Mutating a Minibinder Against a Bacterial DUF1871 Family Protein

The target is a bacterial DUF1871 family protein: MHDRRTHAKRITDEIRQVLIEQWDPIGVMDDPEWPRDEYDSYIGELYRYLARGESAEFIARHLCHLEESMMGLGRLPESVRLPVARALKAIDVSPRE

The starting minibinder, our first template: SEAQREFYRALLKAADDEEGRKAAREAQEEAVRVVRNGTEEDIERFLASVRDVLSPEQVEFMRLIVAELRRQRQ

Predicted starting complex, target first:
Amino acid sequence: MHDRRTHAKRITDEIRQVLIEQWDPIGVMDDPEWPRDEYDSYIGELYRYLARGESAEFIARHLCHLEESMMGLGRLPESVRLPVARALKAIDVSPRE
Amino acid sequence: SEAQREFYRALLKAADDEEGRKAAREAQEEAVRVVRNGTEEDIERFLASVRDVLSPEQVEFMRLIVAELRRQRQ
Repeated sequence: MHDRRTHAKRITDEIRQVLIEQWDPIGVMDDPEWPRDEYDSYIGELYRYLARGESAEFIARHLCHLEESMMGLGRLPESVRLPVARALKAIDVSPRE
Repeated sequence: SEAQREFYRALLKAADDEEGRKAAREAQEEAVRVVRNGTEEDIERFLASVRDVLSPEQVEFMRLIVAELRRQRQ
């Protein structure tokens, strides 16, 4: 139980770090006092997609969808977000003992 | 667009606290839905309603956001 919670927390923290360092589509993270949990509402779906083995292309399309549909930022080509999606895909989500 | 990002960032930065930021995020999401799916009457009703939860400064940014979303719709 504690190993599973620690494992999920690590993955959640790694996703959060990618979102604030490499995604940040609103551009608020240049302020060091801005809450780092700004994008936390998106972590759960991303975690699920990573655990299911979704492709980088799928993840990039999802990020573009969030930007357009939740944030109102217009629709970018998925290629613009492929680097962010690849960074997310690099997170080790496998269960470990 | 750059204008959409700038206005949304300004809306968030105008909040005094986390409750204000939460209200701003919710208003932004609703603005996107109502401009995409609603009538002009729905949009005006939405803009009237945000005065109950947003500061006057935030309401002005919301008006700019809605105007830009309507422009991009075309």

All structures and binding effects described here are computed predictions, and none should be taken as an experimental measurement.

1. What happens if we mutate the binder's tyrosine 8 to asparagine and arginine 25 to lysine? Result: Computed binding goes down sharply. In the template, Tyr8 on helix 1 rests against the target's Ile26 and Met71, while Arg25 on helix 2 forms a salt bridge with target Glu38. The mutant cannot be placed reliably. Since lysine keeps the charge, the lost aromatic ring is the likelier cause, though the mutations come together.

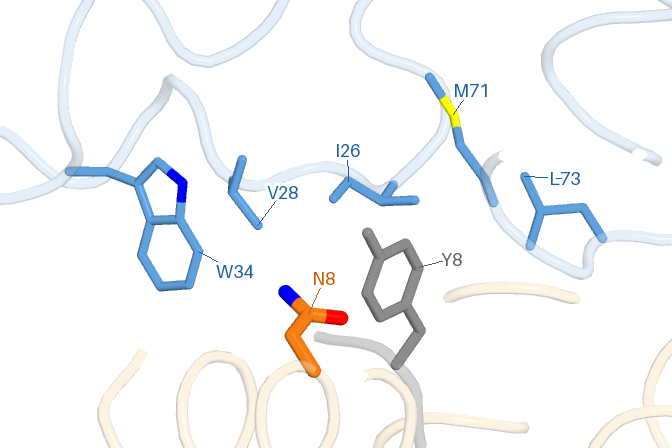
Tyrosine 8 to asparagine near target Ile26 and Met71, with the old side chain gray, the new one orange and target residues blue. Throughout, dashed lines are the polar contacts of just the one model drawn; the text counts only contacts that most of the models share.

2. What about tyrosine 8 to leucine alone? Result: The predicted effect is strongly negative. Leu8 still touches target Ile26 but misses Met71. The binder's Gln4 also loses its hydrogen bond to target Gly72, and its Arg9 stops packing against Ile26. Hydrophobicity alone seems insufficient without the ring's reach.

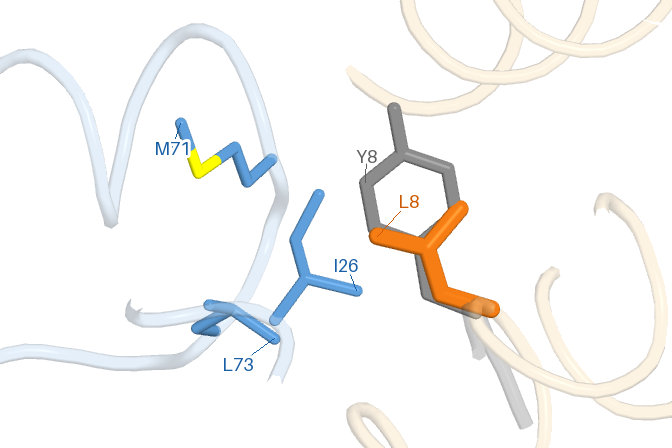
Tyrosine 8 to leucine, with target Ile26, Met71 and Leu73.

3. How does helix 2 respond to glutamine 28 to phenylalanine? Result: The mutant underperforms in silico. Gln28 both lies against target Met71 and hydrogen-bonds to its backbone; phenylalanine keeps only the packing. Other contacts shift, with binder Tyr8 leaving Met71 for target Glu38. The missing amide, the added bulk or both may be responsible.

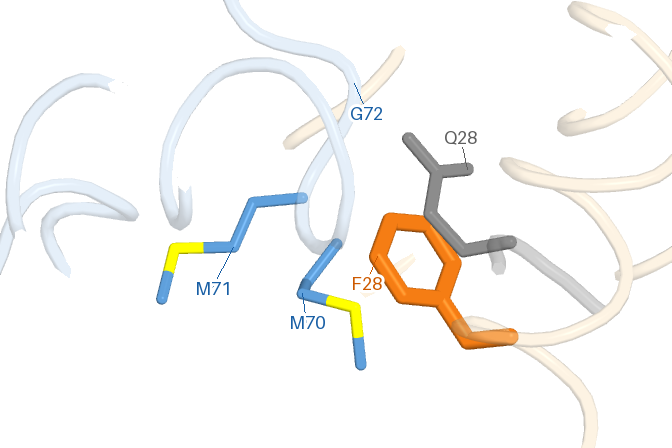
Glutamine 28 to phenylalanine, with target Met70, Met71 and Gly72.

4. What if we pair glutamate 18 to aspartate with glutamine 28 to leucine, both on helix 2? Result: Predicted binding is greatly reduced. Glu18 has no stable partner, and Asp18 only grazes target Pro35. Leu28, like phenylalanine, meets target Met71 without a hydrogen bond. This suggests that the bond matters, although Asp18 may share the blame.

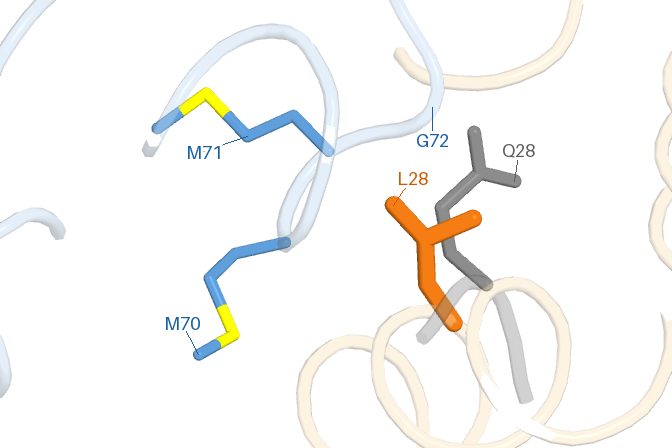
Glutamine 28 to leucine, with target Met70, Met71 and Gly72.

5. On helix 1, what do glutamine 4 to tyrosine and arginine 5 to asparagine do? Result: The pair is computed to be highly unfavorable. Gln4 hydrogen-bonds to the target backbone at Gly72, and Tyr4 does so at Met71. Arg5 lies along target Ile26 and Leu73, whereas the shorter Asn5 merely brushes Pro25 and Leu73. That lost packing is a plausible cause, but helix 2 also rearranges its contacts.

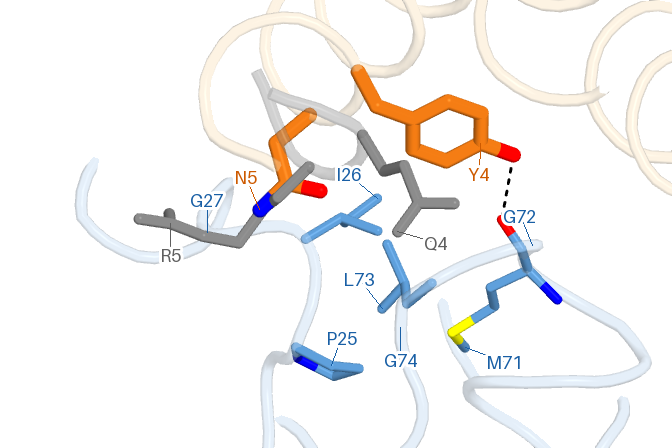
Glutamine 4 to tyrosine and arginine 5 to asparagine, with target Ile26, Met71, Gly72 and Leu73.

6. What follows from leucine 69 to isoleucine on the binder's helix 4? Result: Computed binding goes down. Leu69 makes glancing contact with target Gly72, and Ile69 has no lasting partner. So faint a contact does not explain the decline.

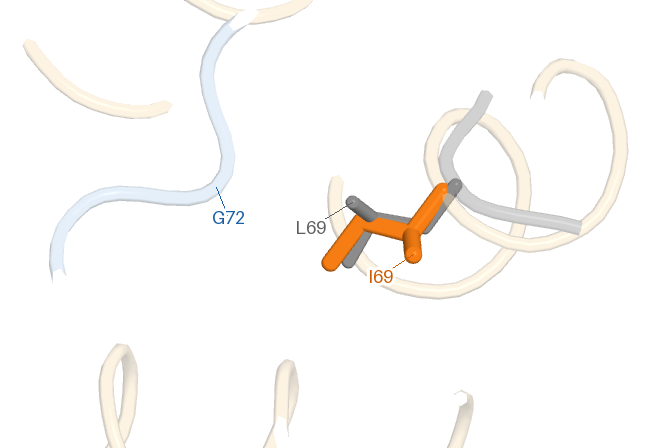
Leucine 69 to isoleucine, with target Gly72.

7. How does arginine 5 to methionine fare? Result: It underperforms badly in silico. Arg5 covers target Ile26 and Leu73, but the mutant has no dependable bound arrangement. Methionine is also long and flexible, so arginine's charged tip or extra reach may matter.

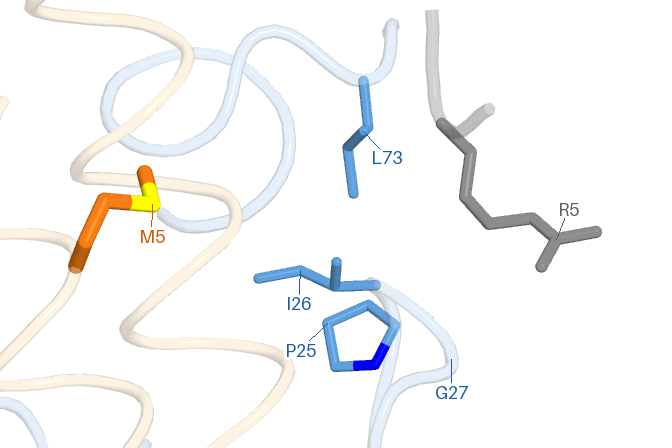
Arginine 5 to methionine, overlaid on the template's pose near target Ile26 and Leu73.

8. What do we expect from glutamine 4 to valine with leucine 69 to serine? Result: Predicted binding is improved, and this mutant becomes the template. Gln4 packs against target Gly72 and Leu73 and hydrogen-bonds to Gly72, whereas Val4 only skims these residues and Met71. Binder Ser69 gives up leucine's faint touch on Gly72, and binder Arg36 loses a hydrogen bond to the target's own Ser69. These contacts do not explain the gain, and neither mutation can be credited alone.

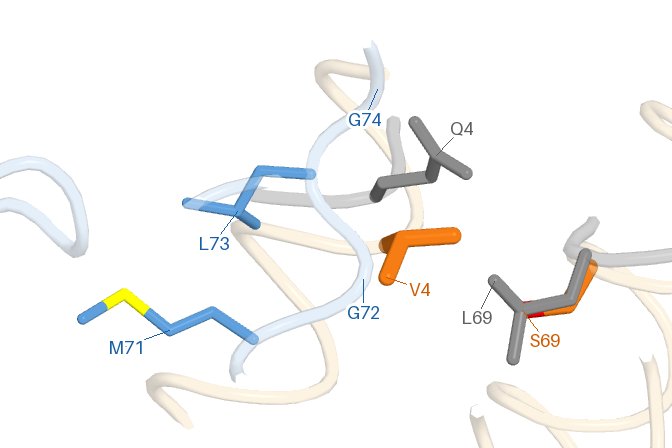
Glutamine 4 to valine and leucine 69 to serine, with target Met71, Gly72 and Leu73.

9. What if glutamine 28 to leucine accompanies glutamate 29 to methionine? Result: The predicted effect is large and negative. In the template, these helix 2 neighbors engage target Met71 and Met70, respectively; the mutant's placement is uncertain. Losing the Gln28 hydrogen bond may again contribute, and methionines on the target do not necessarily call for hydrophobic partners.

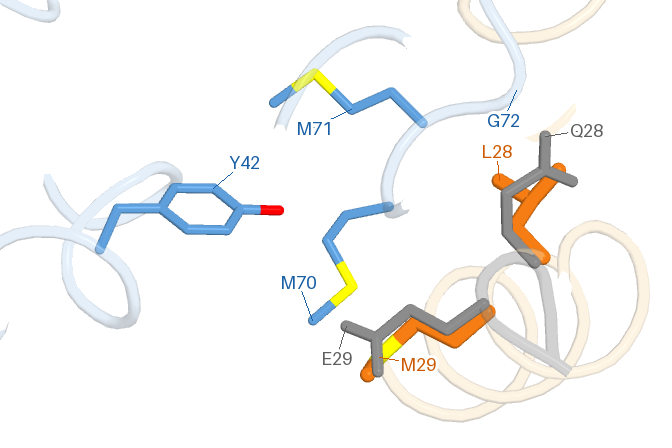
Glutamine 28 to leucine and glutamate 29 to methionine, with target Tyr42, Met70 and Met71.

10. What comes of alanine 23 to leucine with serine 69 to leucine? Result: Predicted binding is essentially unchanged, so the template stays. Position 23 on helix 2 has no steady target partner either way. Leu69 and Val4 now settle against target Gly72, and binder Arg36 regains its bond to target Ser69. Extra contacts thus need not help. The outcome also hints that Val4 drives the earlier gain, unless Leu23 offsets a cost of restoring Leu69.

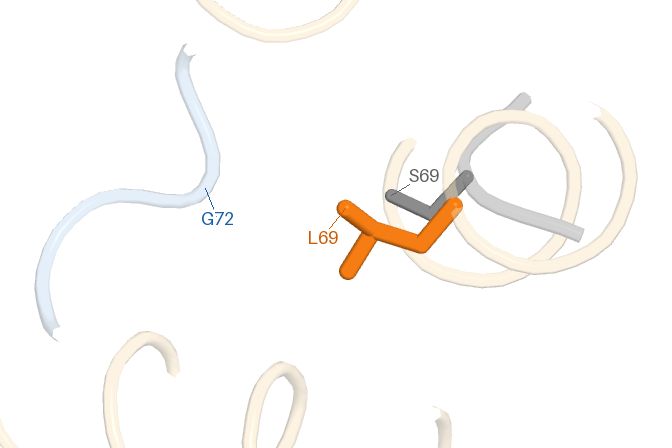
Serine 69 to leucine, with target Gly72.

11. Back on helix 1, what does arginine 9 to lysine do? Result: Computed binding goes up, and Lys9 joins the template. Arg9 leans on target Ile26 and Gly27. Lys9 instead lies against Gly27 and Val28, hydrogen-bonds to the Gly27 backbone and forms a salt bridge with target Asp30. The charge is the same, so the benefit probably comes from how lysine's compact amino group fits these polar partners.

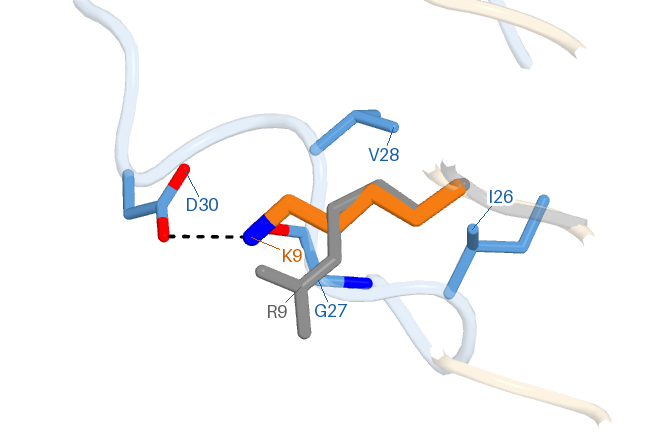
Arginine 9 to lysine, with target Ile26, Gly27, Val28 and Asp30.

12. How about arginine 5 to tyrosine with lysine 9 to glutamine? Result: This combination is computed to be very unfavorable. No trustworthy complex emerges. Neutral glutamine cannot keep the salt bridge to target Asp30, and a rigid ring may fit poorly where Arg5 meets target Ile26 and Leu73. Either could account for the loss.

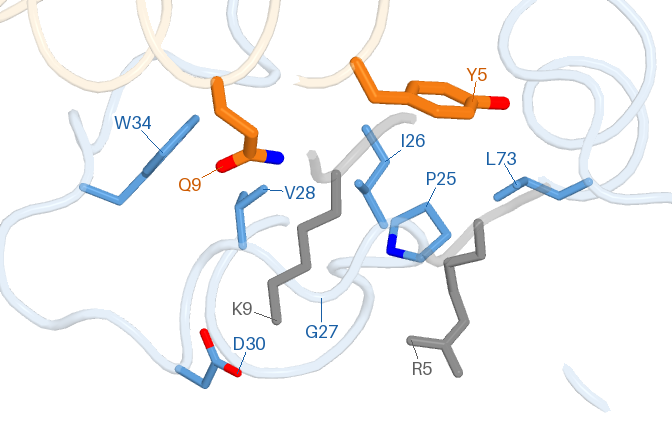
Arginine 5 to tyrosine and lysine 9 to glutamine, overlaid on the template's pose near target Ile26, Asp30 and Leu73.

13. On helix 2, what happens with glutamate 29 to leucine and valine 32 to leucine? Result: Computed binding goes down steeply. Glu29 sits against target Met70 and Val32 against target Ser69, while the mutant finds no convincing position. Leu32 may crowd that surface, or the carboxylate of Glu29 may be missed.

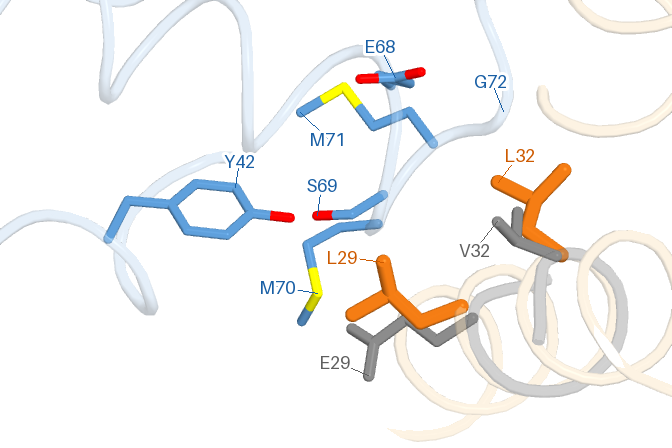
Glutamate 29 to leucine and valine 32 to leucine, overlaid on the template's pose near target Ser69 and Met70.

14. What is the effect of arginine 21 to leucine, also on helix 2? Result: Predicted binding is severely reduced. Arg21 lies against target Trp34 and Pro35; with leucine, the bound geometry is unclear. Arginine's flat, positive end often suits aromatic rings, and a shorter, neutral side chain presumably cannot substitute.

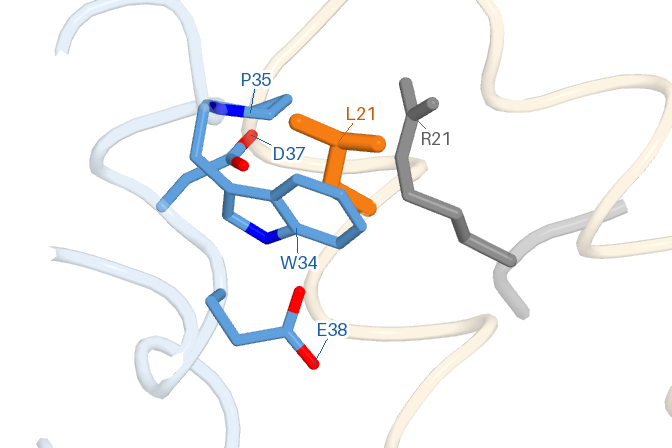
Arginine 21 to leucine, overlaid on the template's pose near target Trp34 and Pro35.

15. Where do glutamate 18 to valine and glutamate 29 to aspartate take us? Result: The mutant underperforms by a wide margin in silico. Glu18 sits near the like-charged target Asp37 and Glu29 touches target Met70, but the new contacts cannot be assigned reliably. Any relief of repulsion may be outweighed by aspartate's shorter reach, or by both new residues being poorer helix formers.

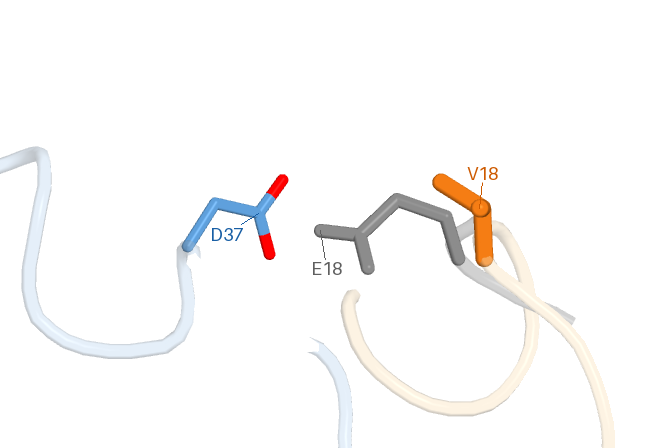
Glutamate 18 to valine, with target Asp37.

16. What about alanine 24 to isoleucine with arginine 36 to glutamine, both on helix 2? Result: The predicted effect is heavily negative. Ala24 has no regular target contact, while Arg36 forms a salt bridge with target Glu68. The mutant's docking is unresolved. Losing that charge pair may be the cause, though the bulk of Ile24 could also matter.

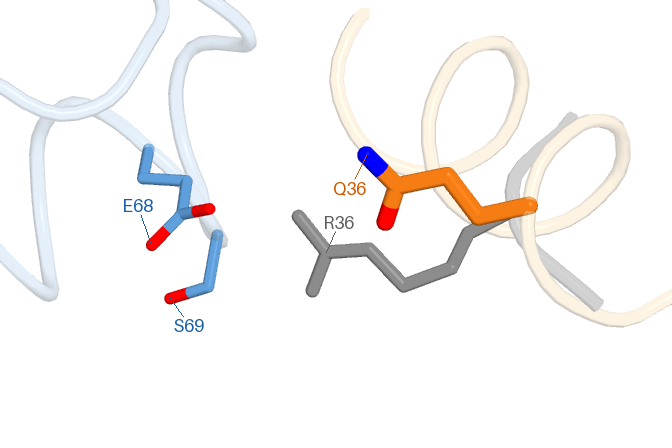
Arginine 36 to glutamine, overlaid on the template's pose near target Glu68 and Ser69.

17. How does lysine 9 to histidine compare? Result: Computed binding goes far down. His9 keeps contact with target Val28 but loses Gly27 and the Asp30 salt bridge, and binder Ser1 loses its backbone hydrogen bond to target Leu73. Histidine, shorter and mostly neutral, apparently lacks the reach and charge this position favors.

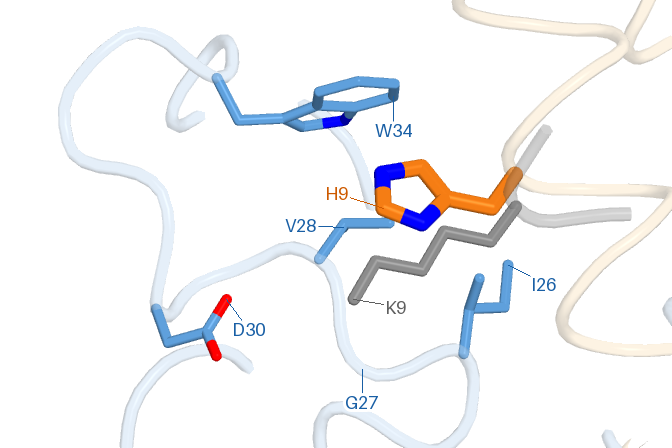
Lysine 9 to histidine, with target Gly27, Val28 and Asp30.

The best design is mutant 11, which carries glutamine 4 to valine, arginine 9 to lysine and leucine 69 to serine, and greatly outperforms the start in silico: SEAVREFYKALLKAADDEEGRKAAREAQEEAVRVVRNGTEEDIERFLASVRDVLSPEQVEFMRLIVAESRRQRQ

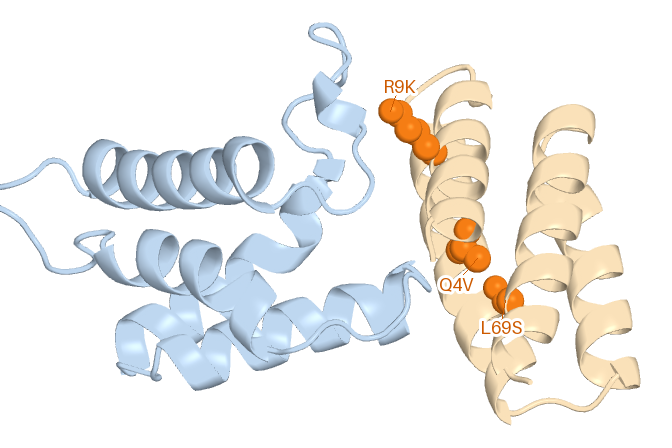
The final complex, with the target pale blue, the binder pale orange and side chains that differ from the start as orange spheres.

So what does this target want from a binder? On helix 1, the predictions favor an aromatic Tyr8 spanning target Ile26 and Met71, a long, charged Arg5 along Ile26 and Leu73, and Lys9 reaching the target's Gly27 backbone and Asp30. Val4 is favored as introduced alongside binder Ser69. The binder's Leu12 and Lys13 contact target Trp34, but their importance is untested.

On helix 2, the predictions favor Arg21 against target Trp34 and Pro35, and the Gln28 amide bonded to the target's Met71 backbone. Paired mutations suggest, less firmly, keeping Arg25 and Arg36 opposite target Glu38 and Glu68, and Glu29 and Val32 against target Met70 and Ser69. The computed outcomes argue against shrinking Tyr8, removing these positive charges, or swapping polar interface residues for hydrophobic ones merely because the facing surface looks greasy.